The target is a bacterial uroporphyrinogen-III C-methyltransferase, or possibly one domain of it.

Target sequence: MAEIRIKRVYETPTENDGFRVLVDRLWPRGISKEHAALADWWKDIAPSPELRKWFGHKAENFAEFTEKYRTELSTGSAAPAHMKTAAEHLAKGENVTLLYGAKDPKLNQAVVLRDWMNGMMDK

Starting nanobody, numbered sequentially along the chain: QVQLQESGGGLVQAGGSLRLSCAASGRTDSISRMGWYRQAPGKEREFVATISSDGNAAYADSVKGRFTISRDNAKNTVYLQMNSLKPEDTAVYYCAALAFEPSPSGIWLRARMYWGQGTQVTVSS

Co-folded model of the target and the binder:
């Protein structure tokens, strides 16, 4: 079954990535558009600049970051259209890959976003 | 809510054809896309074909060129024409509909998949 995946933007694109979308607010350093091979850039779904700065990628802040970011997703205006786009790709049998620049594969916003999006779908 | 009713399954010889139908009823205006999945014994349910309300079709690689999905919007019905059937096409075929519905709070549109009860397709060698 098609699924929502996460992947670091610097890793090589593959066919199984399906719909590739960047979920960072700022363009990641050191990668060209050609190498990123994005279908889209969902910068407005990324954590607010204030939340990102407060988090600072510090492990001790991740639990609170998760709660705050989920609140931003649930109360903000950006996520409904992106959720619709993701659901449409999944329904066509196409994976959706959320791309992120952060070095830590566990303590990043893409992990939180994937889990939140899965919770908003009734399969 | 949406209800889906499949028909057209059955037993057919390899190389034969079948046509599946799925009629949607209920809140059909919330449906963005309808299609077919299938599940063989001991396997996960897998995507077969889908079509949007605008007529955009997508197919699994294993069925491209053999299966054709079509839609009658006036009847809220999708069809799956299955040609050149192979024994590996044997499965229960499920109609599916992707709908976007208001959450209980009314703030959000939730993505919901509706499923039919399934129709058996058996392809004998």
């Amino acid at each position: 079954m098609a699924e929502i995946r996460i992947k670091r933007v610097y890793e090589t694109p593959t066919e199984n990535d399906g719909f590739r979308v960047l979920v960072d607010r700022l363009w990641p350093r050191g990668i060209s558009k050609e190498h990123a091979a994005l279908a889209d850039w969902w910068k407005d779904i990324a954590p607010s600049p204030e939340l990102r700065k407060w988090f600072g990628h510090k492990a001790e802040n991740f639990a609170e970051f998760t709660e705050k970011y989920r609140t931003e997703l649930s109360t903000g205006s950006a996520a409904p259209a992106h959720m619709k786009t993701a659901a449409e790709h999944l329904a066509k049998g196409e994976n959706v890959t959320l791309l992120y620049g952060a070095k830590d594969p566990k303590l990043n916003q893409a992990v939180v976003l994937r889990d939140w999006m899965n919770g908003m779908m009734d399969k | 809510q949406v209800q889906l009713q499949e028909s057209g399954g059955g037993l057919v010889q390899a190389g034969g054809s079948l046509r599946l139908s799925c009629a949607a009823s209920g809140r059909t205006d919330s449906i963005s896309r309808m299609g077919w999945y299938r599940q063989a014994p001991g396997k996960e349910r897998e995507f077969v074909a889908t079509i949007s309300s605008d007529g955009n079709a997508a197919y699994a690689d294993s069925v491209k060129g053999r299966f054709t999905i079509s839609r009658d919007n006036a009847k809220n019905t999708v069809y799956l024409q299955m040609n050149s059937l192979k024994p590996e096409d044997t499965a229960v075929y499920y109609c599916a509909a992707l709908a976007f519905e208001p959450s209980p709070s009314g703030i959000w549109l939730r993505a919901r998949m509706y499923w039919g009860q399934g129709t058996q397709v058996t392809v004998s060698s």

All structures and binding effects described here are computed predictions, and none has been measured.

What happens when the starting nanobody, the first reference, takes S32R in CDR1?

Prediction: Modelled affinity falls sharply. The binder's S32 forms a hydrogen bond with target E88, and with arginine there the model cannot place the nanobody reliably. Although arginine could pair with glutamate, its length may be too much for this position.

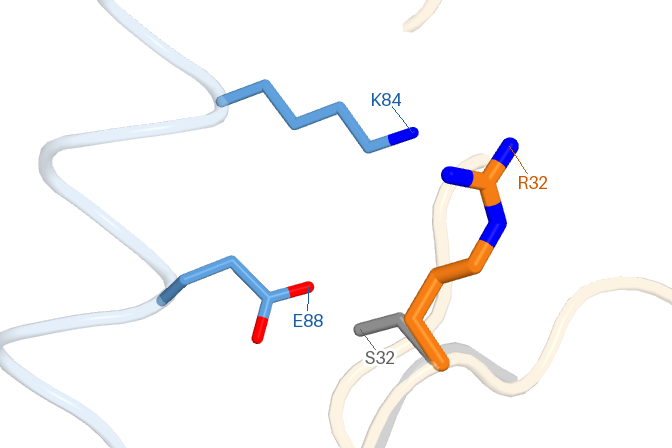
S32R laid onto the reference pose near target K84 and E88, with the old side chain gray, the new one orange and target residues blue. Dashes in these pictures mark polar contacts in a single prediction; some don't hold up in repeat predictions, and the text doesn't count them.

What does R110F do in CDR3?

Prediction: The mutation is predicted to be harmless, with no clear gain, so the reference stays. Arginine makes a salt bridge with target D122 and a hydrogen bond to the G119 backbone, whereas phenylalanine lies against M120, M121 and D122. This packing, with new contacts elsewhere, may offset the lost polar bonds.

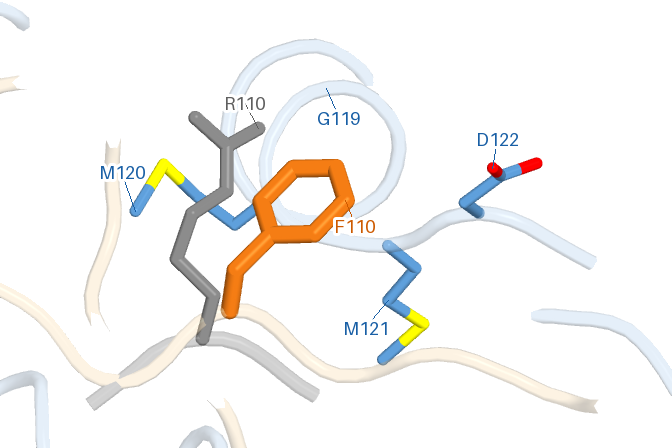
R110F with target G119, M120, M121 and D122.

How does a design with R33N in CDR1 fare?

Prediction: It is far less likely to bind, by the model. R33 forms a salt bridge with target E88 and rests against K92 despite their like charges. Asparagine has neither the charge nor the reach, which may be why no dependable binding pose emerges.

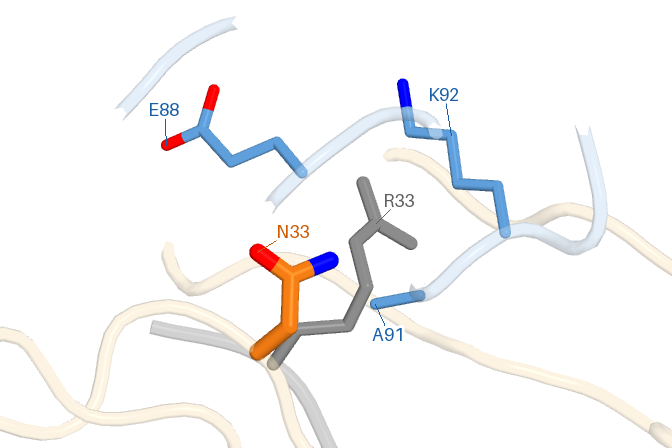
R33N beside target E88, A91 and K92.

What follows from M113N in CDR3?

Prediction: The modelled interface deteriorates badly. M113 makes a backbone-to-backbone hydrogen bond with target D122, and the variant has no convincing docked position. Asparagine could make the same bond, so that contact does not explain the loss; the position may need a nonpolar side chain.

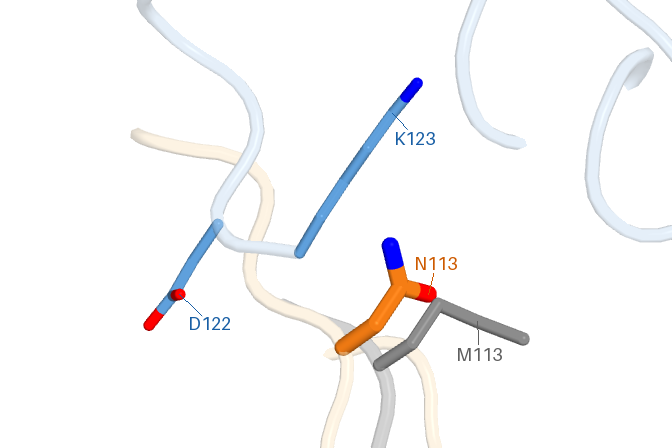
M113N with target D122 and K123.

What about S32Y in CDR1?

Prediction: This is expected to reduce affinity greatly. Where serine bonds to target E88, tyrosine leaves the placement of the whole nanobody uncertain. Both large replacements fare poorly despite their different chemistry, suggesting that position 32 has little room.

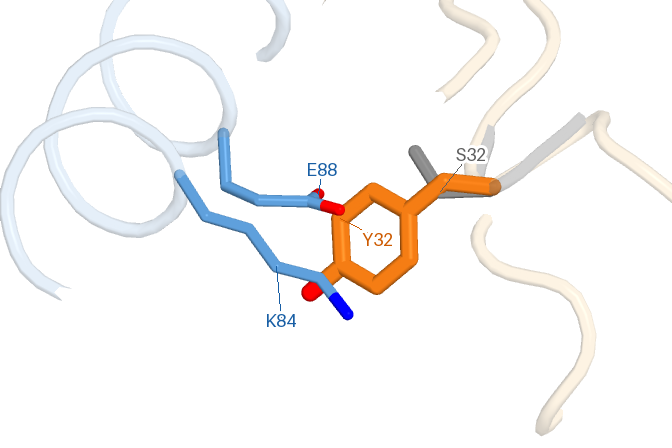
S32Y overlaid on the reference pose, with target K84 and E88.

What is the effect of N56D in CDR2?

Prediction: Computed affinity rises, and this design becomes the reference. N56 has no consistent contact with the target, while aspartate just reaches target K92. A negative charge near that lysine plausibly helps, although the contact is marginal and the binder's R112 loses its salt bridge with target D122.

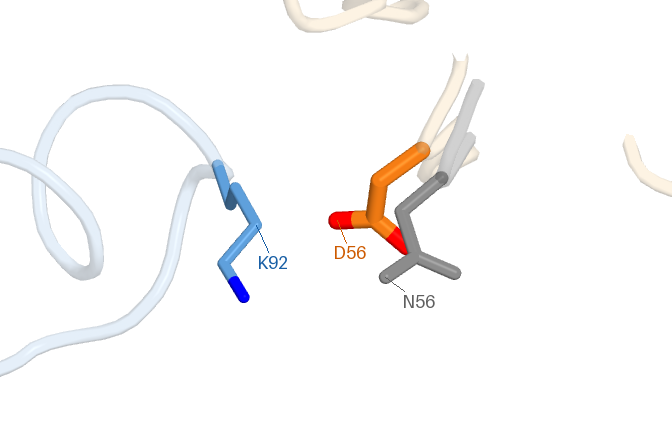
N56D and target K92.

With D56 in place, what does M113F do in CDR3?

Prediction: The modelled interface improves, and the mutation joins the reference. Methionine here touches target K123 and bonds through its backbone to D122. Phenylalanine keeps both contacts and adds target M1 and A91, probably filling the space better, which fits the poor showing of polar asparagine. Elsewhere, binder Y37 trades its contact with target M1 for a hydrogen bond to the L90 backbone. Binder R112 takes over the salt bridge to target D122 from R110, and W115 loses its bond to the target's K123 backbone.

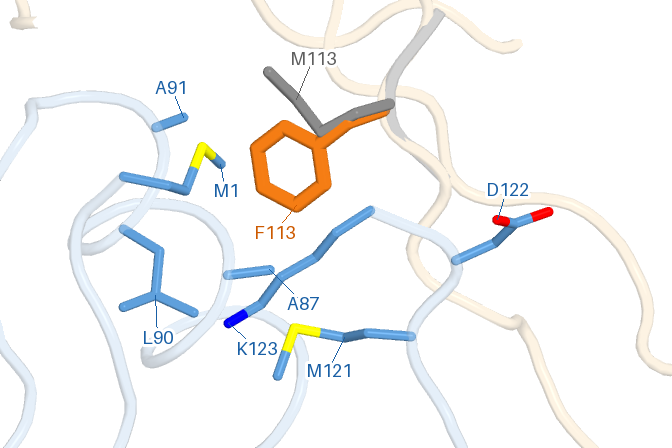
M113F among target M1, A87, L90, A91, M121, D122 and K123.

How does F100D in CDR3 compare with the reference?

Prediction: It is predicted to be very harmful. The F100 ring lies on K84 and A87 of a target helix, and the aspartate design cannot be docked with confidence. This patch seems to need a broad nonpolar surface more than a charge partner for the lysine.

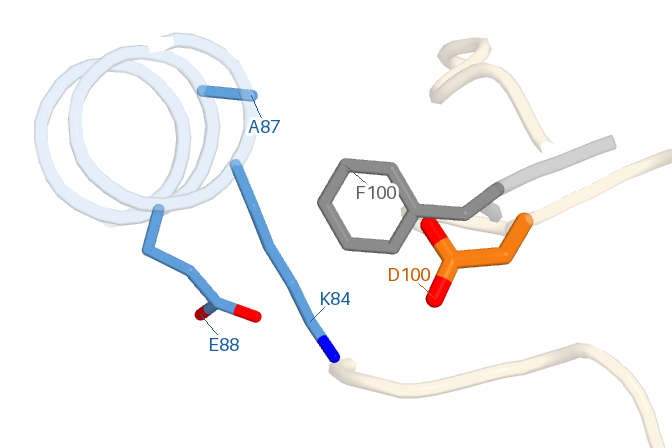
F100D placed on the reference pose, with target K84, A87 and E88.

What comes of T50Y in CDR2?

Prediction: By the model, binding becomes much less likely. T50 sits against target K92, as do the binder's R33, F47 and A58. Tyrosine yields no trustworthy pose, perhaps because its ring crowds this cluster.

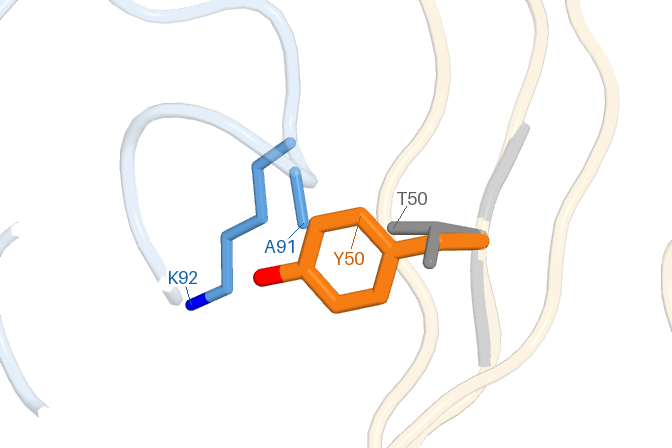
T50Y superimposed on the reference pose beside target A91 and K92.

What does P102Y change in CDR3?

Prediction: It is expected to enhance affinity and is carried into the reference. Neither residue contacts the target consistently in this comparison, and the binder's W108 loses its hold on target S74 and A79. The contacts do not explain the gain, though replacing proline may let the loop settle differently.

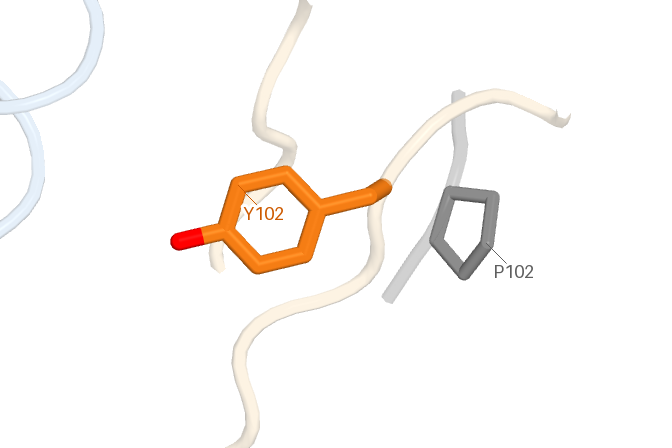
P102Y, with no target residue close enough to be drawn.

Where does L98S in CDR3 leave the design?

Prediction: Predicted affinity falls steeply. L98 nestles against A87, E88 and A91 on the target helix, while the serine design finds no reliable fit. A small polar side chain probably leaves the two alanines poorly covered.

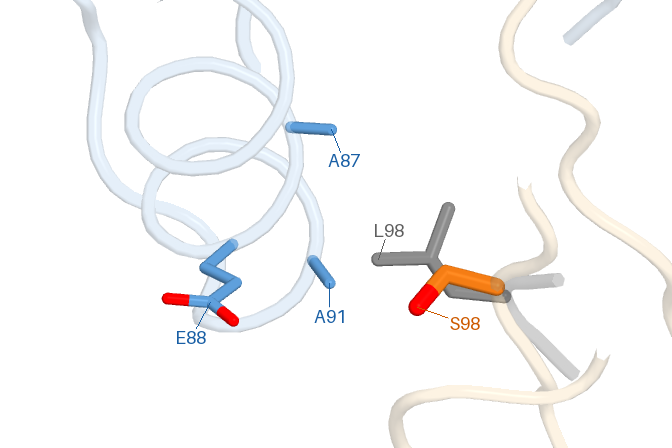
L98S facing target A87, E88 and A91.

How does the interface respond to W108F in CDR3?

Prediction: The modelled interface improves, making this design the reference. By now W108 has no stable target contact, whereas phenylalanine fits against target P80, M83, K84 and M120. The binder's F113 also gains contact with target M121. The smaller ring appears to suit a largely nonpolar patch that tryptophan does not settle into.

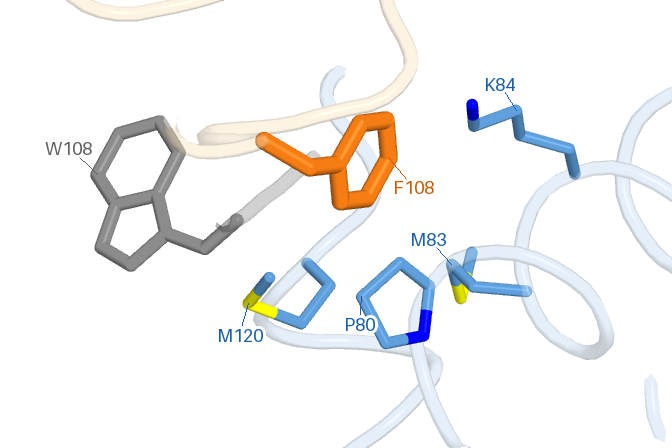
W108F with target P80, M83, K84 and M120.

What happens with A111Y in CDR3?

Prediction: The mutation is expected to reduce affinity substantially. Tyrosine keeps alanine's backbone hydrogen bonds with target M120 and D122 and adds packing against M83, A87 and M121. However, target K84 loses its contact with binder F108 and a hydrogen bond that binder Y102 makes in the current reference. The added bulk may push these loop neighbours out of place.

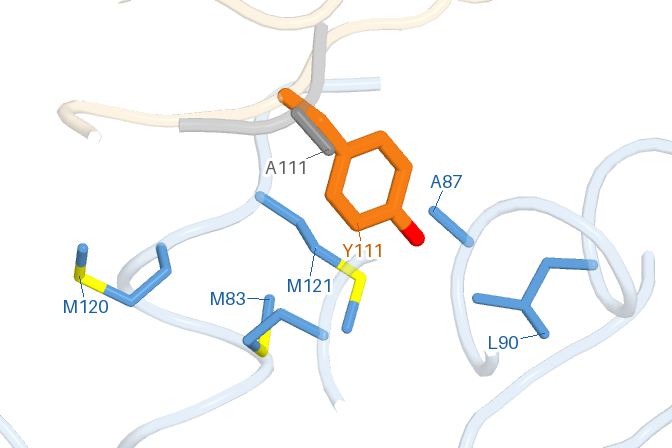
A111Y among target M83, A87, L90, M120 and M121.

What is the result of R33D in CDR1?

Prediction: This design is less likely to bind, by the model. Arginine's salt bridge with target E88 gives way to two negative charges close together, and its contact with K92 disappears. The binder's D56 also loses the salt bridge it now makes with that lysine. Together with R33N, this suggests that the position needs a long, positive side chain.

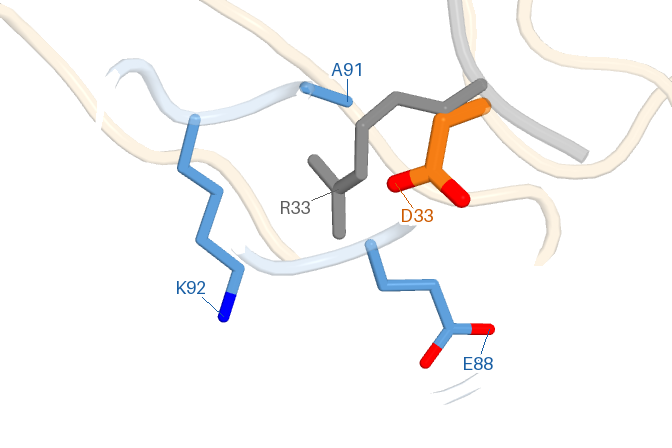
R33D near target E88, A91 and K92.

How does R112K in CDR3 fare?

Prediction: Predicted affinity is essentially unchanged, and the reference keeps arginine. Both residues lie against target D122 and form a salt bridge with it, so either positive side chain seems to serve.

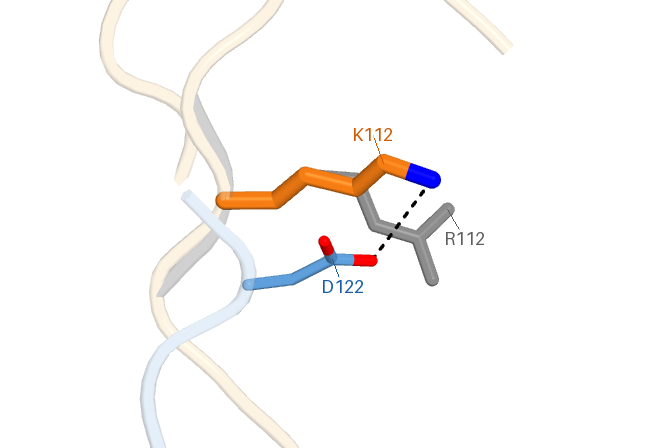
R112K beside target D122.

The best design overall carries N56D, P102Y, W108F and M113F. By the model, it is far more likely to bind than the starting nanobody, and its interface is predicted with confidence.

Final sequence: QVQLQESGGGLVQAGGSLRLSCAASGRTDSISRMGWYRQAPGKEREFVATISSDGDAAYADSVKGRFTISRDNAKNTVYLQMNSLKPEDTAVYYCAALAFEYSPSGIFLRARFYWGQGTQVTVSS

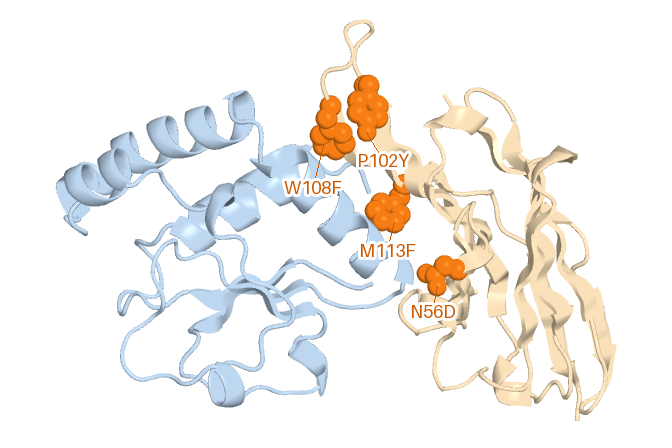
The final complex, with the target pale blue, the binder pale orange and the side chains that differ from the start as orange spheres.

What does this target want from a binder?

The predictions favor nonpolar cover along the target's helical surface from P80 to A91, supplied by leucine at binder position 98 and phenylalanine at 100, 108 and 113. They also favor matching the target's charged residues: small, polar S32 and long, positive R33 for E88, acidic D56 for K92, and arginine or lysine at 112 for D122. Backbone hydrogen bonds from binder positions 111 and 113 hold the end of the target chain. Tyrosine is preferred to proline at 102 and bonds to target K84 in the final model, while 110 tolerates either arginine or phenylalanine.

The predictions disfavor bulky side chains at binder positions 32, 50 and 111, even where bulk adds contacts, as it does at 111. They also argue against short neutral or acidic residues at 33, and against small polar or charged replacements for the nonpolar residues at 98, 100 and 113.